Engineer: The site on this WGR domain-containing protein from Bacteroidales offers exposed strands, where greasy and aromatic side chains lie among charged ones. How does a minibinder cover the former while satisfying the latter and the backbone?

The target is: MTPRLGQYIFRMISGWWRICQVIDVFTTTQGLPGYAYAEVDGEPEFAREDRELARRRVYELNGWKYRPK

The starting binder is: QSEFEKLVRKLARELRREKVRITLEFDGETPLSAAEILEKFARGKASRREFRAVLRALRNNVKDPEIREILHALDDFLKAYETGSGFRRRFED

Structure prediction before any mutation:
């Protein structure tokens, strides 16, 4: 599912789960999706084993109801 | 090295120096930082679409005045390219 402009996501960047925000959404000339995102200043990094903590933080930032797996 | 290529490389260096943490994902491919895409483009390994997507993301989201000056200079090069004559001469230098 392609994230929307302004949506928060998390990504593994340089060995850490990092909280990011989608800052641009575009479509290639071939009709395939693309997007740009920036790491959010002031948000924590999470260790590789702490993916669920990063997921919870993204849910909180997006205003979604978090349910633990 | 053309003046255009020098500006592209300069932009990539400034993004790294200022620690601009913008990443792009294309067509489900491995995400690359804006600086990485500019470096690939300078080597002829990235498309104009990728380059334009990076410039748009930076233009809309980066406030650093030195980076914005480079972005304006690149816009001027691209406008000259569209008219043809000025861009060709600069590329040949």
């Amino acid at each position: 599912m392609t994230p929307r402009l302004g949506q928060y996501i998390f990504r593994m960047i340089s060995g850490w789960w990092r909280i990011c925000q989608v800052i641009d959404v575009f479509t290639t000339t071939q009709g395939l999706p693309g997007y740009a995102y920036a790491e959010v200043d002031g948000e924590p990094e999470f260790a590789r084993e702490d993916r669920e903590l990063a997921r919870r933080r993204v849910y909180e930032l997006n205003g979604w109801k978090y349910r633990p797996k | 090295q053309s003046e255009f290529e020098k500006l592209v490389r300069k932009l990539a260096r400034e993004l790294r120096r200022e620690k601009v943490r913008i990443t792009l994902e294309f067509d489900g491919e491995t995400p690359l930082s804006a600086a990485e895409i500019l470096e690939k483009f300078a080597r002829g390994k990235a498309s104009r679409r990728e380059f334009r997507a990076v410039l748009r993301a930076l233009r809309n989201n980066v406030k650093d005045p030195e980076i914005r000056e480079i972005l304006h200079a690149l816009d001027d090069f691209l406008k000259a390219y569209e008219t043809g004559s000025g861009f060709r001469r600069r590329f040949e230098d």

Analyst: It begins by pairing its first strand with the target's and laying its third helix alongside. All structures and binding outcomes here come from computed predictions, not measurements.

Engineer: Take isoleucine in place of binder Leu24, which touches target Phe26 and Ala36, and asparagine in place of Asp27, backbone-bonded to target Pro33.

Analyst: Predicted binding improves, making this the template. Ile24 keeps only Ala36, while Asn27 adds packing against Pro33. Binder Phe26 reaches target Thr28, though binder Arg49 loses a hydrogen bond. Isoleucine's preference for strands may help, but neither edit is isolated.

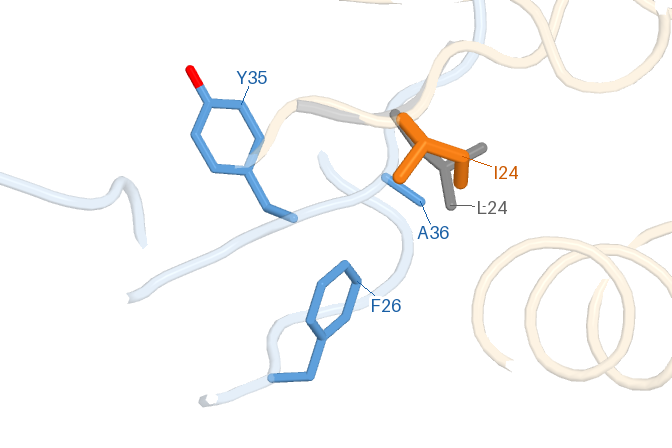
Isoleucine in place of Leu24 near target Phe26 and Ala36, with old side chains gray, new ones orange and target residues blue. Here and below, any dashes link polar atoms that lie close in one sampled model; the discussion ignores those that don't recur across predictions.

Engineer: What about lysine in place of Arg21, aspartate in place of Glu25, tyrosine in place of Asn61 and tyrosine in place of Asp93? Arg21 salt-bridges target Glu39 and Asp41, and Glu25 bridges Arg11 and bonds to Tyr35 and Tyr37. Asn61 meets target Ile23, and Asp93 grazes Thr29.

Analyst: Predicted binding is essentially unchanged, so the template stays. The salt bridges from positions 21 and 25 disappear, while Tyr61 adds target Ala38. Gains may offset losses.

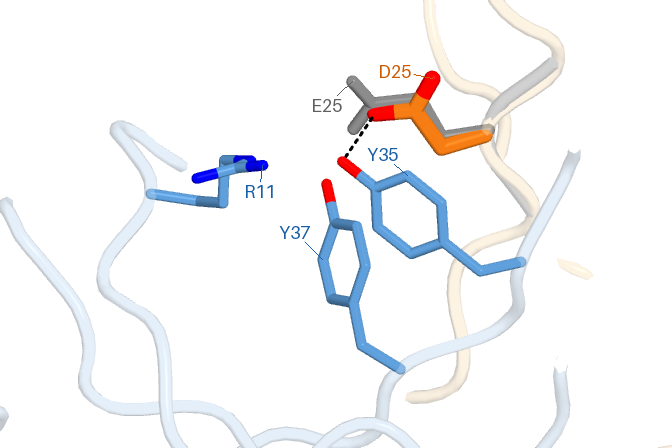
Aspartate in place of Glu25, with target Arg11, Tyr35 and Tyr37.

Engineer: And lysine in place of Arg21, giving up that same arginine, with alanine in place of Asn61, beside target Ile23?

Analyst: The calculation favors it, and both edits carry forward. Lys21 keeps the backbone bond to target Glu39 without salt bridges, and Ala61 only brushes Ile23. Binder Phe26 gains target Leu32, and binder Arg56 bonds to target Val25's backbone, so the benefit may be indirect.

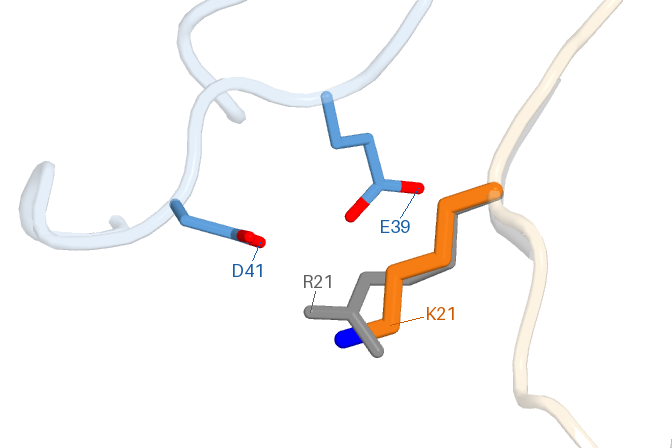
Lysine in place of Arg21, with target Glu39 and Asp41.

Engineer: Next comes valine in place of Asn27, at target Pro33, and leucine in place of Ala57, lightly touching target Ile23, Asp24 and Ala36.

Analyst: It is far less likely to bind, by the model. Val27 retains its contacts and Leu57 presses against all three neighbors, but binder Arg56 loses its Asp24 packing and Val25 bond. Leucine may crowd it.

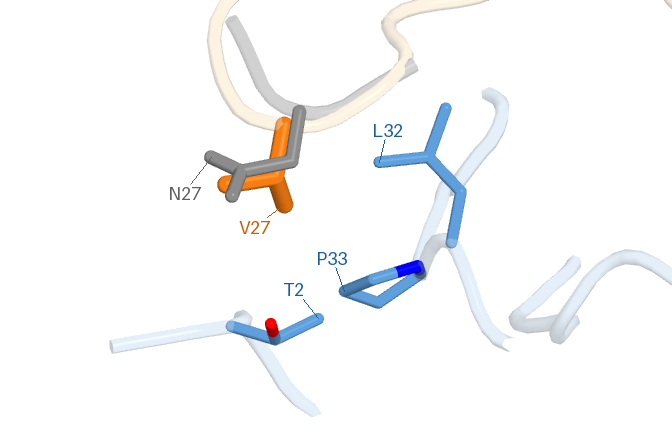
Valine in place of Asn27, with target Leu32 and Pro33.

Engineer: How about glycine in place of Ala53, resting against target Phe26, and glycine in place of Ala61, skimming target Ile23?

Analyst: Predicted binding falls sharply. Position 53 loses its contact, and binder Phe26 loses target Leu32. Glycine removes a methyl group and probably loosens the helix too.

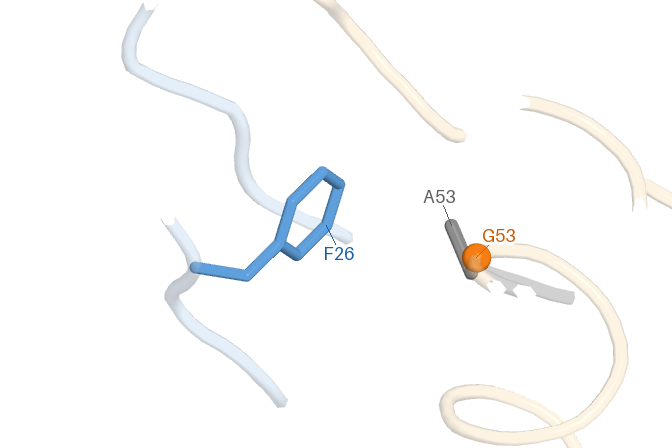
Glycine in place of Ala53, with target Phe26.

Engineer: Consider tyrosine in place of Thr23, phenylalanine in place of Ile24, aspartate in place of Arg49 and alanine in place of Thr83. The first three meet target Tyr37, Ala36 and Thr28 respectively, and Thr83 has no lasting contact.

Analyst: This is more likely to bind, by the model, and becomes the template. Tyr23 spans target Ile13, Tyr37 and Glu39, hydrogen-bonding to the glutamate. Phe24 adds target Phe26, and Asp49 bonds to Thr29, including its backbone. Ala83 stays clear. Broader aromatic coverage and new polar bonds plausibly outweigh the packing lost by binder Phe26.

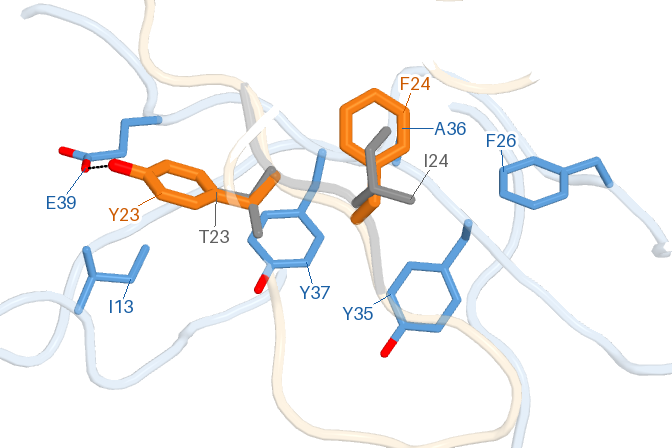
Tyrosine in place of Thr23 and phenylalanine in place of Ile24, with target Ile13, Phe26, Ala36, Tyr37 and Glu39.

Engineer: Suppose we put lysine in place of Arg56, salt-bridged to target Asp24, and valine in place of Ala57, grazing target Ile23, Asp24 and Ala36?

Analyst: The calculation sees little difference, and the template stands. Lys56 preserves the bridge with less packing, while Val57 fits closer against its neighbors. Either positive side chain seems acceptable.

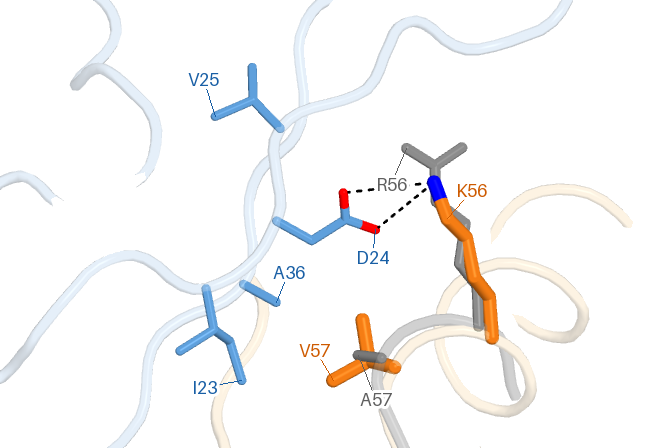
Lysine in place of Arg56 and valine in place of Ala57, with target Ile23, Asp24 and Ala36.

Engineer: What of tyrosine in place of Lys21, backbone-bonded to target Glu39, and leucine in place of Ile22, against target Ile23?

Analyst: Predicted binding is reduced. Leu22 adds target Ala38, but Tyr21 and binder Tyr23 both lose their bonds to Glu39, suggesting this end of the pairing frays.

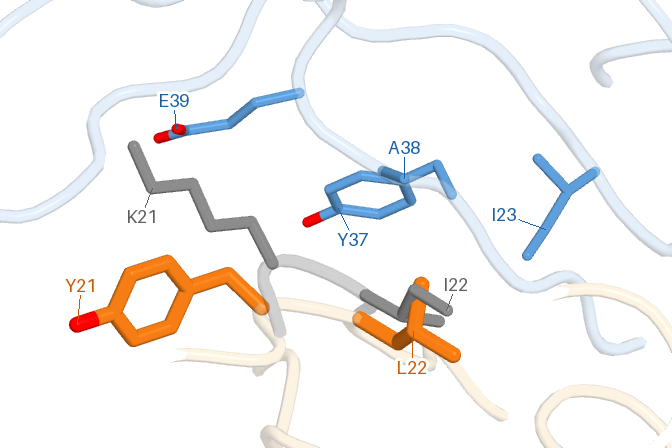
Tyrosine in place of Lys21 and leucine in place of Ile22, with target Ile23, Ala38 and Glu39.

Engineer: And valine in place of Ala57 with asparagine in place of Ala61? Both alanines lightly touch target Ile23, and Ala57 also Asp24 and Ala36.

Analyst: Predicted binding holds level, leaving the template as it is. Both new residues make fuller contact, which apparently earns little here.

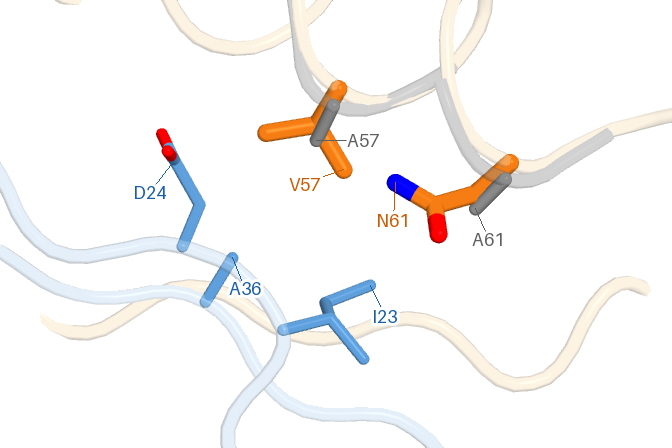
Valine in place of Ala57 and asparagine in place of Ala61, with target Ile23, Asp24 and Ala36.

Engineer: Take leucine in place of Ile22, tryptophan in place of Tyr23, isoleucine in place of Glu25 and glutamate in place of Asp49. On the target, the old residues engage Ile23; Ile13, Tyr37 and Glu39; Arg11 and both tyrosines; and Thr28 and Thr29.

Analyst: The calculation strongly disfavors it. Leu22, Trp23 and Glu49 keep most contacts, but Ile25 loses the salt bridge and side-chain hydrogen bonds. Losing that polar group may matter more than the bridge alone, since an earlier design tolerates aspartate.

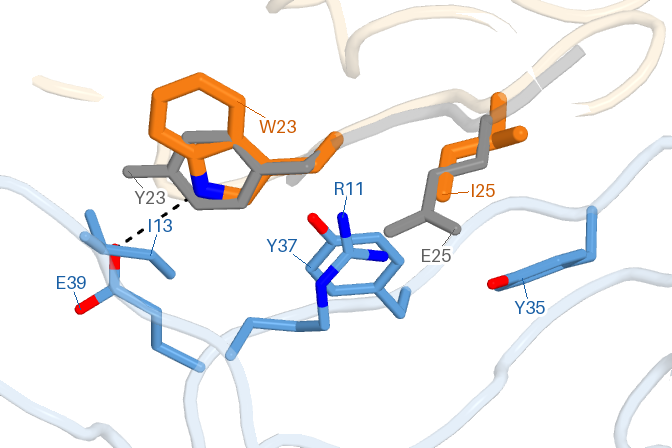
Isoleucine in place of Glu25 and tryptophan in place of Tyr23, with target Arg11, Ile13, Tyr35, Tyr37 and Glu39.

Engineer: What about tryptophan in place of Lys21, Phe24 and Glu25, plus methionine in place of Asn27? These cover target Glu39, Phe26, Tyr35 and Pro33, among others.

Analyst: Predicted binding drops steeply, and the model finds no reliable placement. Three bulky rings may obstruct strand pairing, but there are no contacts to check.

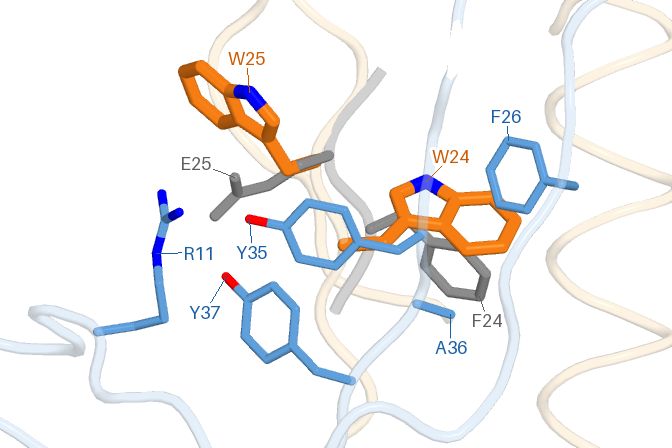
Tryptophan in place of Phe24 and Glu25, with target Arg11, Phe26, Tyr35, Ala36 and Tyr37.

Engineer: Consider arginine in place of Tyr23, methionine in place of Phe26, and phenylalanine in place of Asn27 and Arg56. The originals meet target Ile13, Tyr37 and Glu39; Phe26; Leu32 and Pro33; and Asp24.

Analyst: The design is much less likely to bind, by the model. Met26 and Phe27 add packing, but Arg23 misses Glu39 and Phe56 cannot salt-bridge. Binder Lys21 and Asp49 each lose a hydrogen bond. Extra nonpolar contact seemingly cannot replace these anchors.

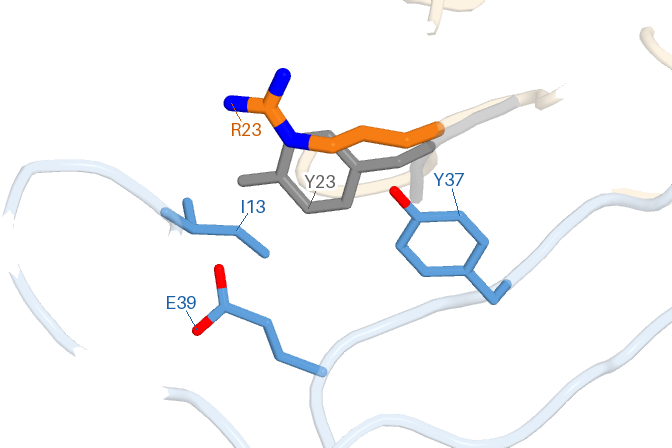
Arginine in place of Tyr23, with target Ile13, Tyr37 and Glu39.

Engineer: Then aspartate in place of Glu25, serine in place of Phe26, tryptophan in place of Arg56 and lysine in place of Ala61? Their present target partners include Arg11, Phe26, Asp24 and, faintly, Ile23.

Analyst: It is heavily disfavored by the calculation, with no trustworthy bound arrangement. Removing an aromatic contact and disturbing two salt bridges together could be responsible.

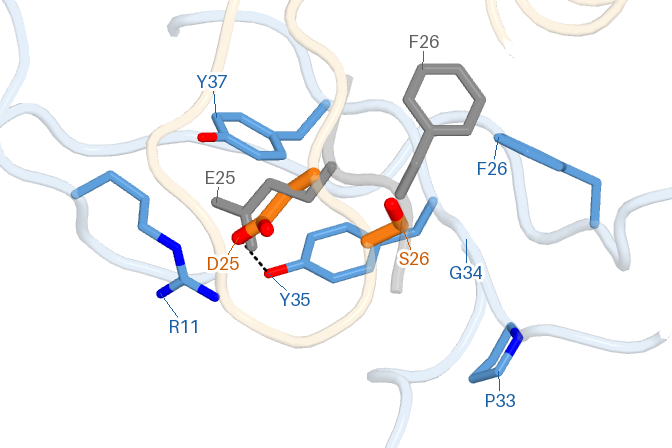
Aspartate in place of Glu25 and serine in place of Phe26, with target Arg11, Phe26, Tyr35 and Tyr37.

Engineer: How about leucine in place of Ile22, tyrosine in place of Phe24, leucine in place of Arg56 and serine in place of Ala61? Ile22 and, faintly, Ala61 touch target Ile23; Phe24 meets Phe26 and Ala36; Arg56 bridges Asp24.

Analyst: Predicted binding is greatly reduced. Leu22 trades Ile23 for Ala38, Tyr24 loses target Phe26, and Leu56 disengages. The added hydroxyl may suit that greasy patch poorly, though the lost bridge could matter equally.

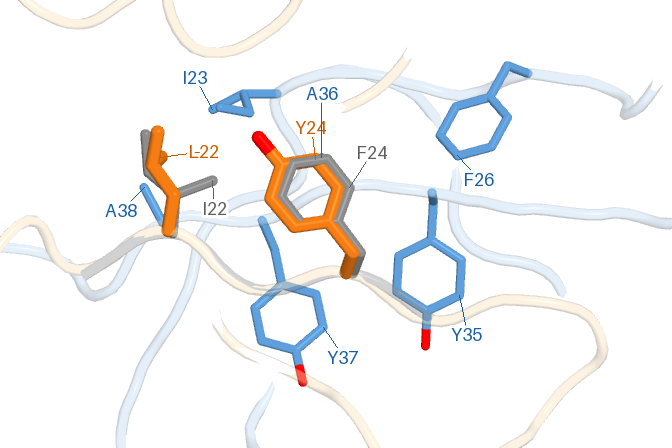
Leucine in place of Ile22 and tyrosine in place of Phe24, with target Ile23, Phe26, Ala36 and Ala38.

Engineer: And methionine in place of Phe24, against target Phe26 and Ala36, with arginine in place of Pro31, just reaching target Tyr37?

Analyst: The calculation disfavors it. Met24 keeps both partners, while Arg31 bonds to target Met12's backbone and contacts Ile13 and Tyr37. These contacts don't explain the decline; lost rigidity might.

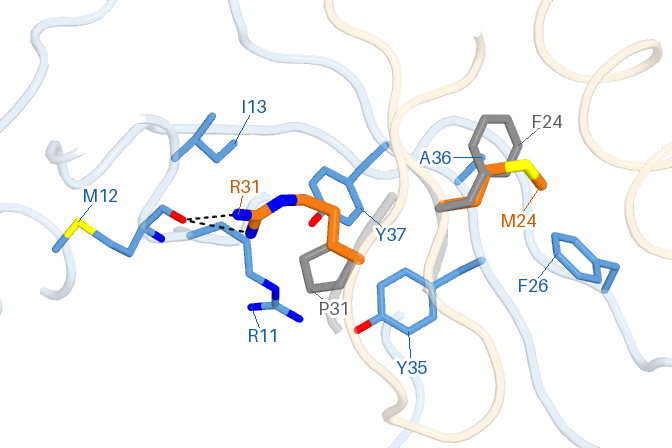
Methionine in place of Phe24 and arginine in place of Pro31, with target Met12, Ile13, Phe26, Ala36 and Tyr37.

Engineer: Take serine in place of Tyr23, aspartate in place of Glu25, serine in place of Ala53 and tyrosine in place of Arg56. Their target partners include Ile13 and Glu39; Arg11 and Tyr37; Phe26; and Asp24.

Analyst: It is less likely to bind, by the model. Ser53 retains its contact, but Ser23 loses Ile13 and Glu39, and both salt bridges vanish. The losses probably add up.

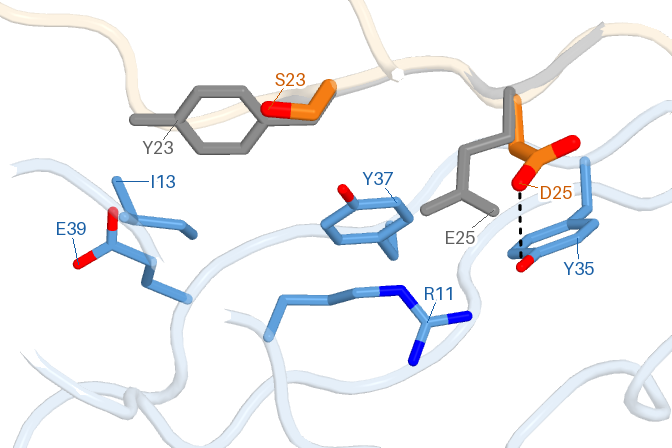
Serine in place of Tyr23 and aspartate in place of Glu25, with target Arg11, Ile13, Tyr37 and Glu39.

Engineer: Which design comes out best?

Analyst: The template carrying Lys21, Tyr23, Phe24, Asn27, Asp49, Ala61 and Ala83, with a confidently modelled interface and far better predicted binding than the start: QSEFEKLVRKLARELRREKVKIYFEFNGETPLSAAEILEKFARGKASRDEFRAVLRALRNAVKDPEIREILHALDDFLKAYEAGSGFRRRFED

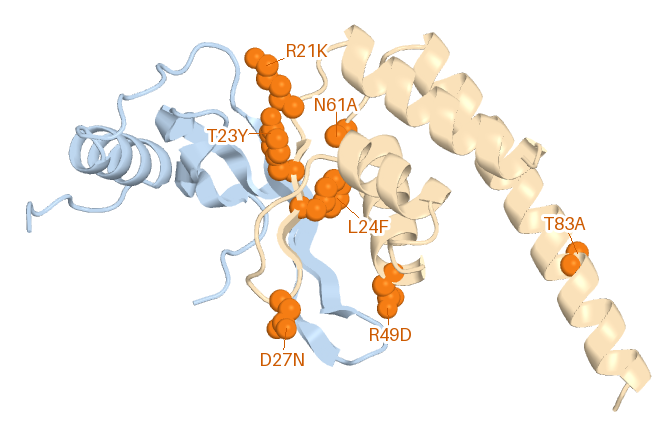
The final complex, target pale blue and binder pale orange, with side chains that differ from the start as orange spheres.

Engineer: So what does this target want?

Analyst: The predictions favor binder residues 21 to 27 pairing their backbone with the target's stretch from Pro33 to Glu39. They favor Tyr23 covering target Ile13 and Tyr37, Ile22 against target Ile23, and phenylalanines at 24 and 26 joining small Ala53 around target Phe26. The preferred polar partners are an acid at binder 25 near target Arg11 and the tyrosines, Asp49 at target Thr29, and a positive residue at binder 56 facing target Asp24.

Alanine or valine suits binder position 57. Because edits come in groups, individual blame is uncertain, but the predictions discourage helix glycines, crowding the strand with tryptophans, and trading polar anchors for nonpolar bulk.